Researcher: The target is a transcription-repair-coupling factor C-terminal domain-containing protein from an unclassified Mesorhizobium, and the binder is an 88-residue minibinder.

Target sequence: MLTAAARFHELGLDEHMKERGDDRSISEPAINLEFSGAFPSDYVPDATVRLNLYSRLQRFERAAEIDAFADELEDRFGAPPPETIMLIELARLKQAAAGAGIVRIGAGPAAIAIELAKLDSKLLARLQKHPDCSPREDRVIFKIATTPGPGRLRAARKLVDLCRAATT

Starting design: SDDEDLDEQIEQQEEIKRQVGLEQLKVLAKAAMKKAEKNGIPLKDVAKIYKKAKKMIEKNPSSAREALHIFQAEFEILLRKARAKAAQ

Predicted starting complex, target first:
């Protein structure tokens, strides 16, 4: 009888990931700010309900839908825990980033990196006016010190809004 | 340049987070497979939900906690169904 580890390997489940950027949809930006959120089981006990909530949150296209969803959570389950607040705020950022043509946001302690589907000349000209901004092809490096959490999320949102305003 | 160094550091941190999340998922999946065998759950059903969570982590390394929670919820449902059938 095969062990679980041997069976895991036999099924090919230890295969390394595919190249990340090849199949990325412009409408589903990758947001990597070194923190995350969840619906914990002590907030939403039923596993089927939790899965449905994740699926709904991932599909929202408009900020008003996320606002209504947040109100629904509080009505149904009470005040959301910090993990759920962060999950909602990350969904808001993802939606705003998609509207700005952003495909990826990454962050470290000294910078936030934004990857755009297209960095047009109008946006480039605006970004070159910022002393802490370094545009490079389809990527923009913003020299800003942050730590994981709400402060970094606020900084990332301001940068997304900067990119959106230039594309009007 | 300094900008290239910052960009590389961000990418290195994302890769570390991705590998940590994938290892955490692998630990959960191996435990789920052992429990699946004891409860008559086909291992292909565990493999399917594992592959879904793996894709989430590979695409968005910072969402690893969400992916692990989704995997666990999906396995809870598989286990509940298997136990209901055994009680018939």
């Amino acid at each position: 009888m095969l062990t679980a580890a041997a069976r895991f390997h036999e099924l090919g489940l230890d295969e390394h990931m595919k190249e990340r950027g090849d199949d990325r949809s412009i409408s589903e930006p990758a947001i990597n700010l070194e923190f995350s959120g969840a619906f914990p089981s002590d907030y939403v006990p039923d596993a089927t309900v939790r899965l449905n909530l994740y699926s709904r949150l991932q599909r929202f296209e408009r900020a008003a839908e996320i606002d209504a969803f947040a109100d629904e959570l509080e009505d149904r389950f009470g005040a959301p825990p910090p993990e759920t607040i962060m999950l909602i705020e990350l969904a808001r950022l993802k939606q705003a980033a998609a509207g700005a043509g952003i495909v990826r946001i990454g962050a470290g302690p000294a910078a936030i990196a934004i990857e755009l589907a297209k960095l047009d000349s109008k946006l480039l000209a605006r970004l070159q006016k910022h002393p802490d901004c370094s545009p490079r092809e389809d990527r923009v490096i913003f020299k800003i010190a942050t730590t994981p959490g709400p402060g970094r999320l606020r900084a990332a949102r301001k940068l997304v809004d900067l990119c959106r305003a230039a594309t009007t | 340049s300094d900008d290239e160094d910052l960009d590389e550091q961000i990418e290195q941190q994302e890769e570390i987070k991705r590998q940590v999340g994938l290892e955490q998922l692998k630990v959960l999946a191996k435990a789920a497979m052992k429990k699946a065998e004891k409860n008559g759950i086909p291992l292909k059903d565990v493999a399917k939900i594992y592959k879904k969570a793996k894709k989430m982590i590979e695409k968005n390394p910072s969402s690893a906690r969400e992916a692990l929670h989704i995997f666990q919820a999906e396995f809870e449902i598989l286990l509940r169904k298997a136990r209901a059938k055994a009680a018939q």

How does the binder sit?

Modeller: Its first helix crosses the target's strands around A111 and I141, then joins helix 2 against target F8 and L13. A loop hydrogen-bonds along target I31 to S36, and helix 3 lies against target A47, L51 and Y54. All structures and effects here are computed, with outcomes judged from interface scores rather than experiments.

Researcher: What does K59→Q/R65→H do to the binder?

Modeller: K59 in helix 2 and R65 in helix 3 form salt bridges with target E28 and E83, respectively. Predicted affinity rises, and this becomes the working design. Q59 only grazes target D23 and R24, while H65 rests on target G37 and hydrogen-bonds to E83. The compact histidine may fit better, though neither mutation is isolated.

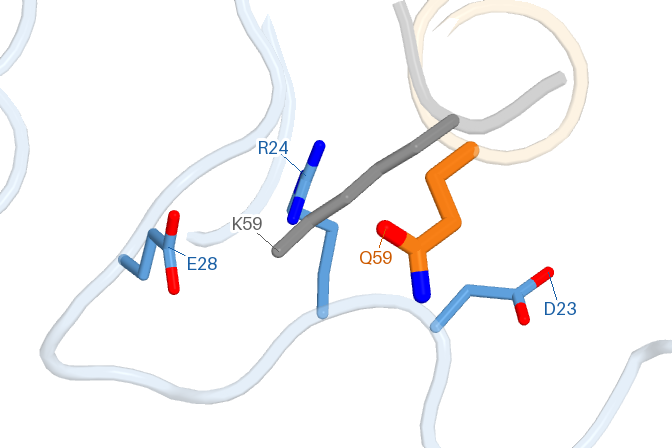
K59→Q near target D23, R24 and E28, with the old side chain gray, the new one orange and target residues blue. Only one of the repeated predictions is pictured each time, with dashes for its possible hydrogen bonds; the text counts only contacts that most of the models share.

Researcher: And I10→Q/E76→Y?

Modeller: I10 in helix 1 covers target G106, A107, A111 and A113; E76 in helix 3 touches target A47 and pairs with R50. The variant is far inferior by the score. It has no reliable pose, so lost hydrophobic packing and lost charge pairing are only possible explanations.

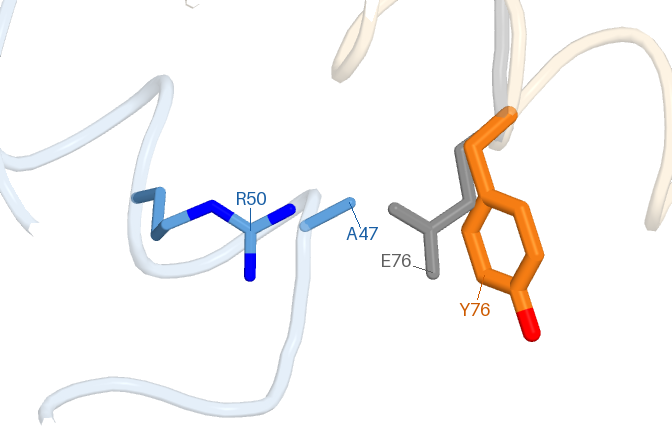
E76→Y overlaid on the earlier pose, with target A47 and R50.

Researcher: What about R80→E?

Modeller: R80 in helix 3 pairs with target D46 and hydrogen-bonds to T48. Predicted affinity is about unchanged, so arginine stays. Glutamate finds no lasting partner, suggesting those bonds contribute little overall.

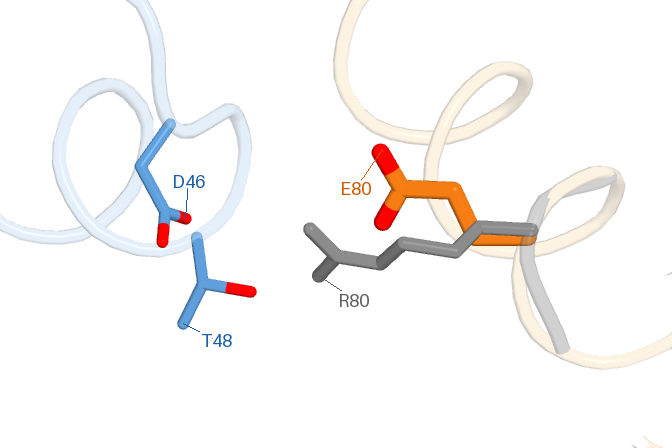
R80→E with target D46 and T48.

Researcher: How does E11→W/M33→F fare?

Modeller: In helix 1, E11 pairs with target R104 and R139, and M33 touches target F8. The mutations are predicted to destabilize the complex. W11 lies against both arginines, and F33 reaches target F8, L11 and L13. Added packing may not repay the lost salt bridges, or either ring may fit awkwardly.

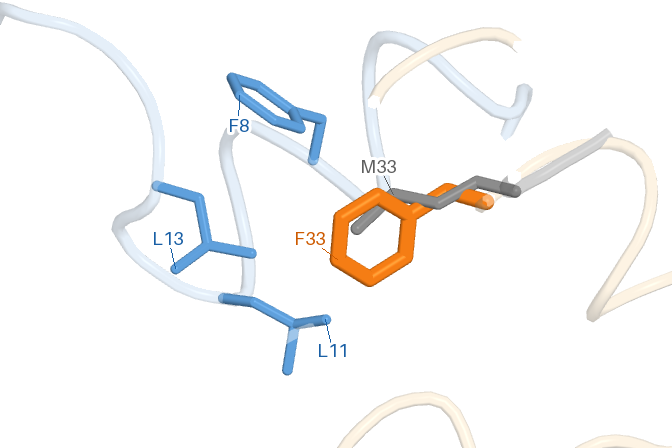
M33→F with target F8, L11 and L13.

Researcher: And E11→Q alone?

Modeller: This removes the charge facing target R104 and R139. The variant is level by the score and is not kept. Q11 merely brushes R139, so those salt bridges seem dispensable, making bulk the likelier problem in the previous variant.

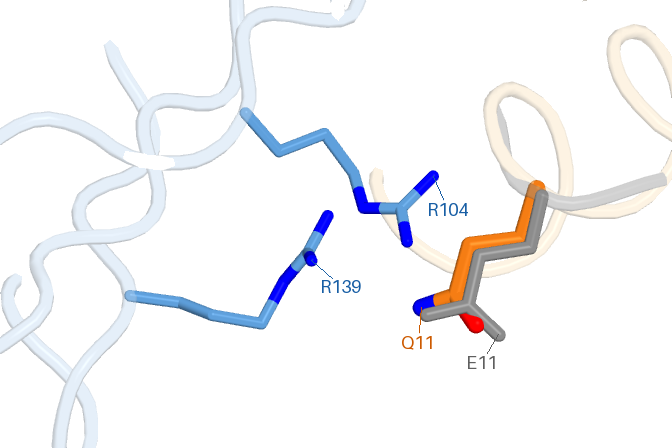
E11→Q with target R104 and R139.

Researcher: What happens with M56→Q?

Modeller: M56 in helix 2 scarcely reaches target Q58. Predicted affinity holds steady, and methionine stays. Glutamine makes no persistent contact, consistent with a peripheral position.

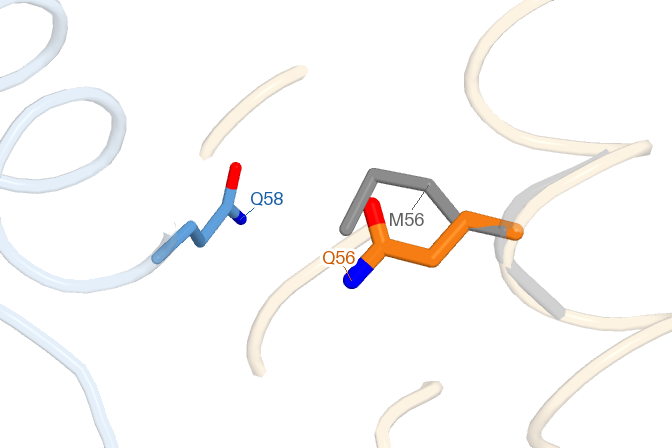
M56→Q with target Q58.

Researcher: And L6→F/E76→Q?

Modeller: L6 in helix 1 sits against target A111 and K143, while E76 meets target A47 and R50. Predicted affinity falls sharply. No dependable pose emerges; the ring might crowd the strands, or neutralizing E76 might cost an important salt bridge.

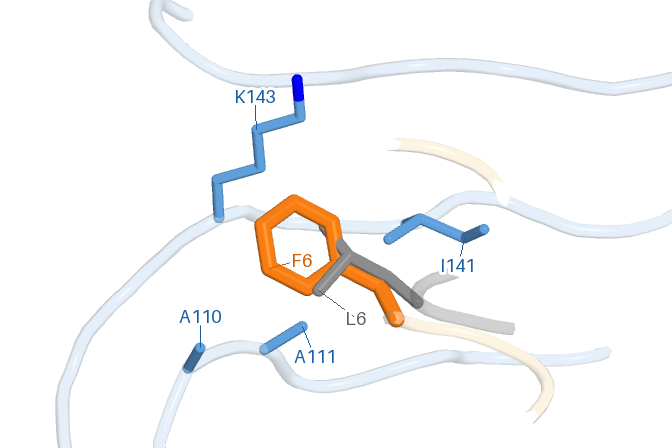
L6→F with target A110, A111, I141 and K143.

Researcher: What about E11→K/I70→T?

Modeller: E11 pairs with target R104 and R139, and I70 in helix 3 contacts target L51 and Y54. This is predicted to destabilize the complex greatly. K11 puts positive charge beside R139, and T70 keeps only L51. Binder S62 and H65 also lose hydrogen bonds. Repulsion and reduced hydrophobic contact could both contribute.

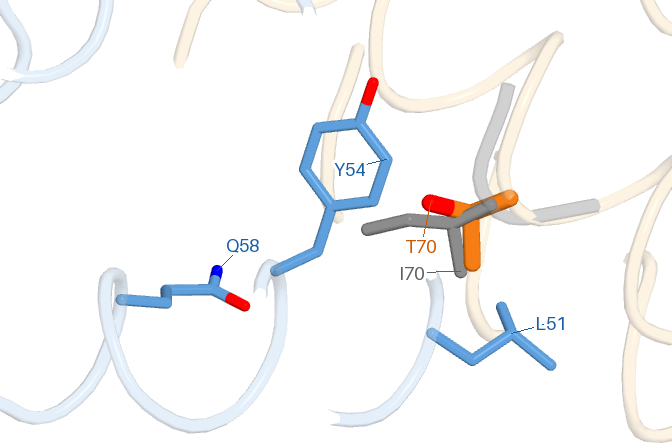
I70→T with target L51, Y54 and Q58.

Researcher: How about L6→F/E74→D?

Modeller: L6 touches target A111 and K143, and E74 in helix 3 leans on target L51. By the score, this is far inferior. Again the pose is uncertain. Both variants containing F6 fare badly, casting suspicion on the ring without isolating it.

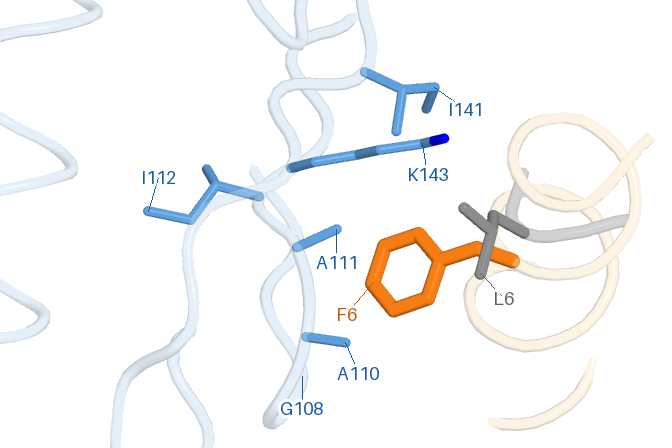
L6→F with target G108, A110, A111, I112, I141 and K143.

Researcher: And E14→K/Q59→E?

Modeller: E14 in helix 1 touches target N32 and pairs with R104; Q59 skims target D23 and R24. Predicted stability is much the same, and neither mutation is kept. K14 still touches N32 but faces the like-charged R104, while E59 gains a salt bridge to R24. The effects may cancel, or both may be small.

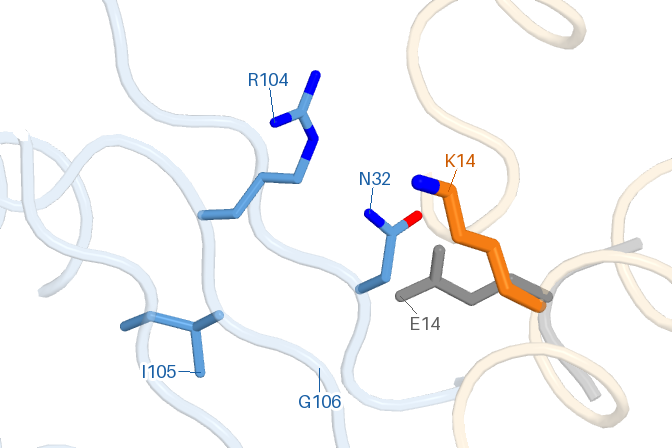
E14→K with target N32, R104, I105 and G106.

Researcher: What does E4→M/Y50→F do?

Modeller: E4 in helix 1 contacts target R136, and Y50 in helix 2 lies on target F8 and L13. Predicted affinity falls. M4 hardly reaches R136, F50 keeps both contacts, and binder K54 loses a hydrogen bond to the backbone of target E15. Either the missing charge or the missing hydroxyl could matter.

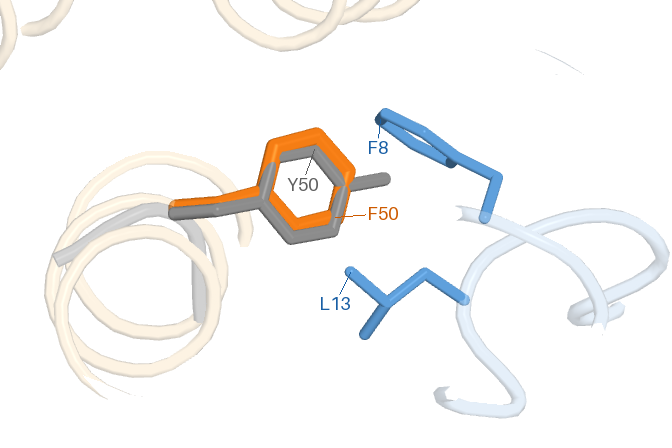
Y50→F with target F8 and L13.

Researcher: And D7→Y?

Modeller: D7 in helix 1 forms salt bridges with target R136 and R139 and touches I141. The mutation is predicted to stabilize the complex and joins the working design. Y7 lies across target A113, R139 and I141 and hydrogen-bonds to the I141 backbone. A ring with a polar tip apparently suits this strand surface better than a short acid.

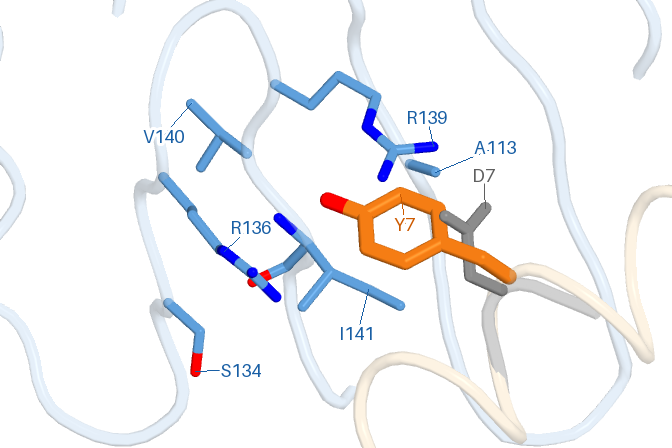
D7→Y with target A113, S134, R136, R139, V140 and I141.

Researcher: What about E66→L/R80→H?

Modeller: In helix 3, E66 rests on target Y54 and R80 pairs with target D46. The variant is inferior by the score. L66 still meets Y54, while H80 has no steady partner. Since losing R80's contacts is tolerated in R80→E, leucine is the likelier cause, though this pair cannot establish it.

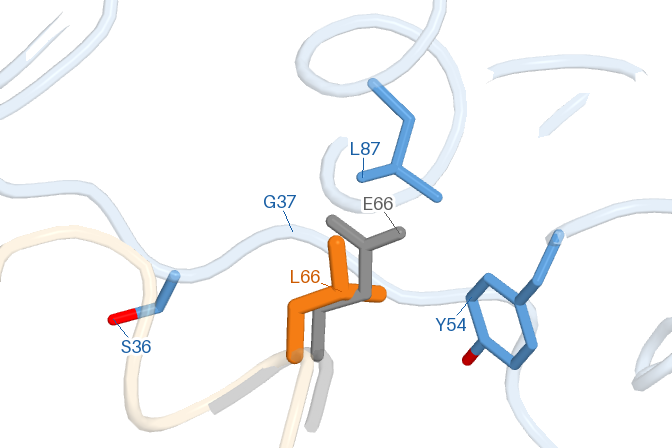
E66→L with target S36, G37, Y54 and L87.

Researcher: How does E15→K fare?

Modeller: Binder E15 in helix 1 has only a glancing contact with target R20. Predicted affinity hardly moves, so glutamate stays. Lysine forms no lasting contact, suggesting that charge matters little here.

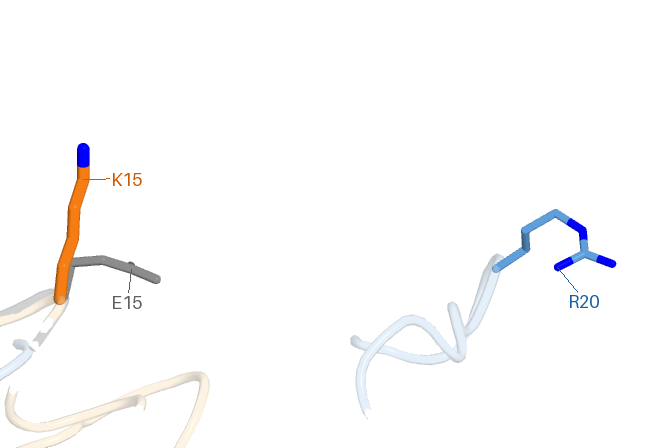
E15→K with target R20.

Researcher: And Q59→K/I77→V?

Modeller: Q59 now has a backbone hydrogen bond with target R24, and I77 in helix 3 contacts target A47, T48 and L51. The variant is superior by the score and becomes the working design. K59 restores the salt bridge to target E28, V77 touches only A47, and binder E66 gains contact with target L87. The salt bridge may help, or the smaller valine may let helix 3 settle.

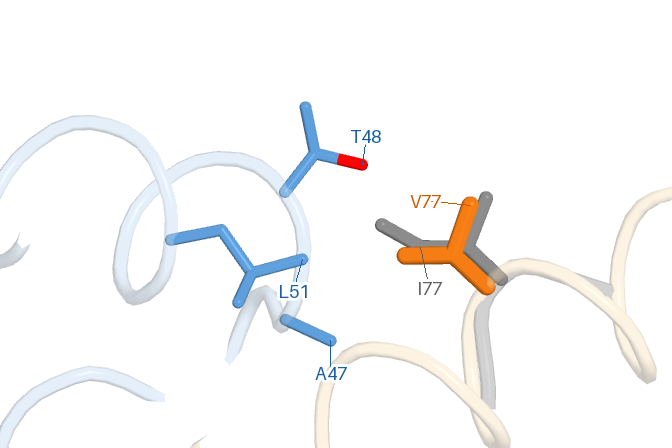
I77→V with target A47, T48 and L51.

Researcher: What happens with E66→D?

Modeller: E66 lies against target Y54 and L87, and its backbone hydrogen-bonds to target S36. Predicted affinity falls steeply. D66 only skims these residues, and binder S62 also loses its hydrogen bond to S36. With the charge unchanged, the reach of glutamate's extra methylene seems to matter.

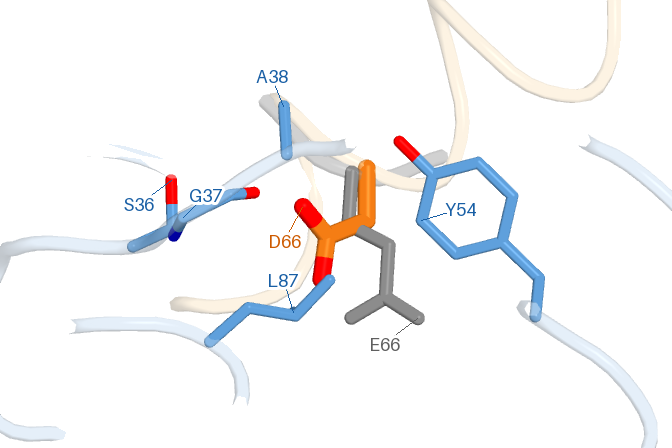
E66→D with target S36, G37, A38, Y54 and L87.

Researcher: And E74→D alone?

Modeller: E74 touches target L51. The variant is about equal by the score and is not adopted. D74 keeps that contact, so length seems unimportant here. This points further to L6→F as the trouble in their earlier pairing, although the working design has since changed.

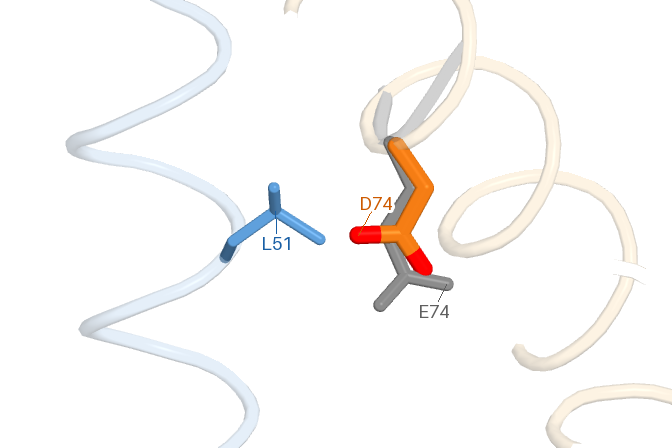
E74→D with target L51.

Researcher: Which design comes out best overall?

Modeller: The one carrying D7→Y/R65→H/I77→V, with position 59 back to lysine. It is far superior to the start by the score, and its interface is confidently predicted.

Final design: SDDEDLYEQIEQQEEIKRQVGLEQLKVLAKAAMKKAEKNGIPLKDVAKIYKKAKKMIEKNPSSAHEALHIFQAEFEVLLRKARAKAAQ

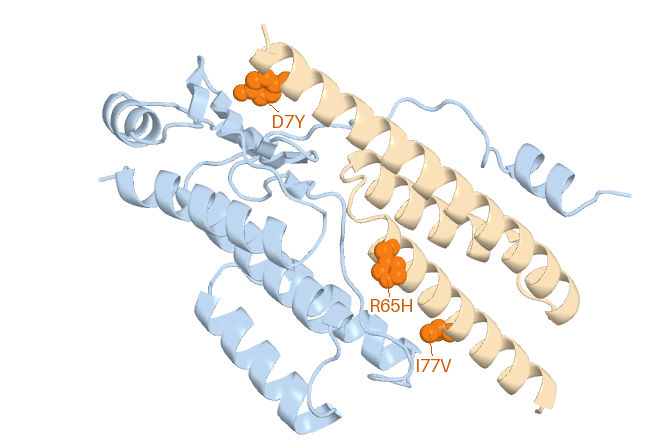
The whole final complex, with the target pale blue, the binder pale orange and side chains that differ from the start as orange spheres.

Researcher: What does this target want from a binder?

Modeller: Against the target's strands, the predictions favor tyrosine at binder position 7, combining packing with backbone hydrogen bonds, and probably aliphatic residues at 6 and 10. At 66 they favor glutamate, long enough to reach target Y54 and L87. Paired mutations give less direct support to binder K59 and H65 facing target acids, hydrophobic I70 and V77 along the target helix, and E76 opposite target R50. Binder M33 and Y50 cover target F8 and L13, while binder S62, never varied, hydrogen-bonds to the target's loop.

Binder positions 15, 56, 74 and 80 tolerate the single mutations tried, as does 11 with glutamine. The predictions argue most clearly against shortening 66 and, more tentatively, against a ring at 6, polar residues at 10 or 70, removing the acid at 76, and positive charge beside target R139.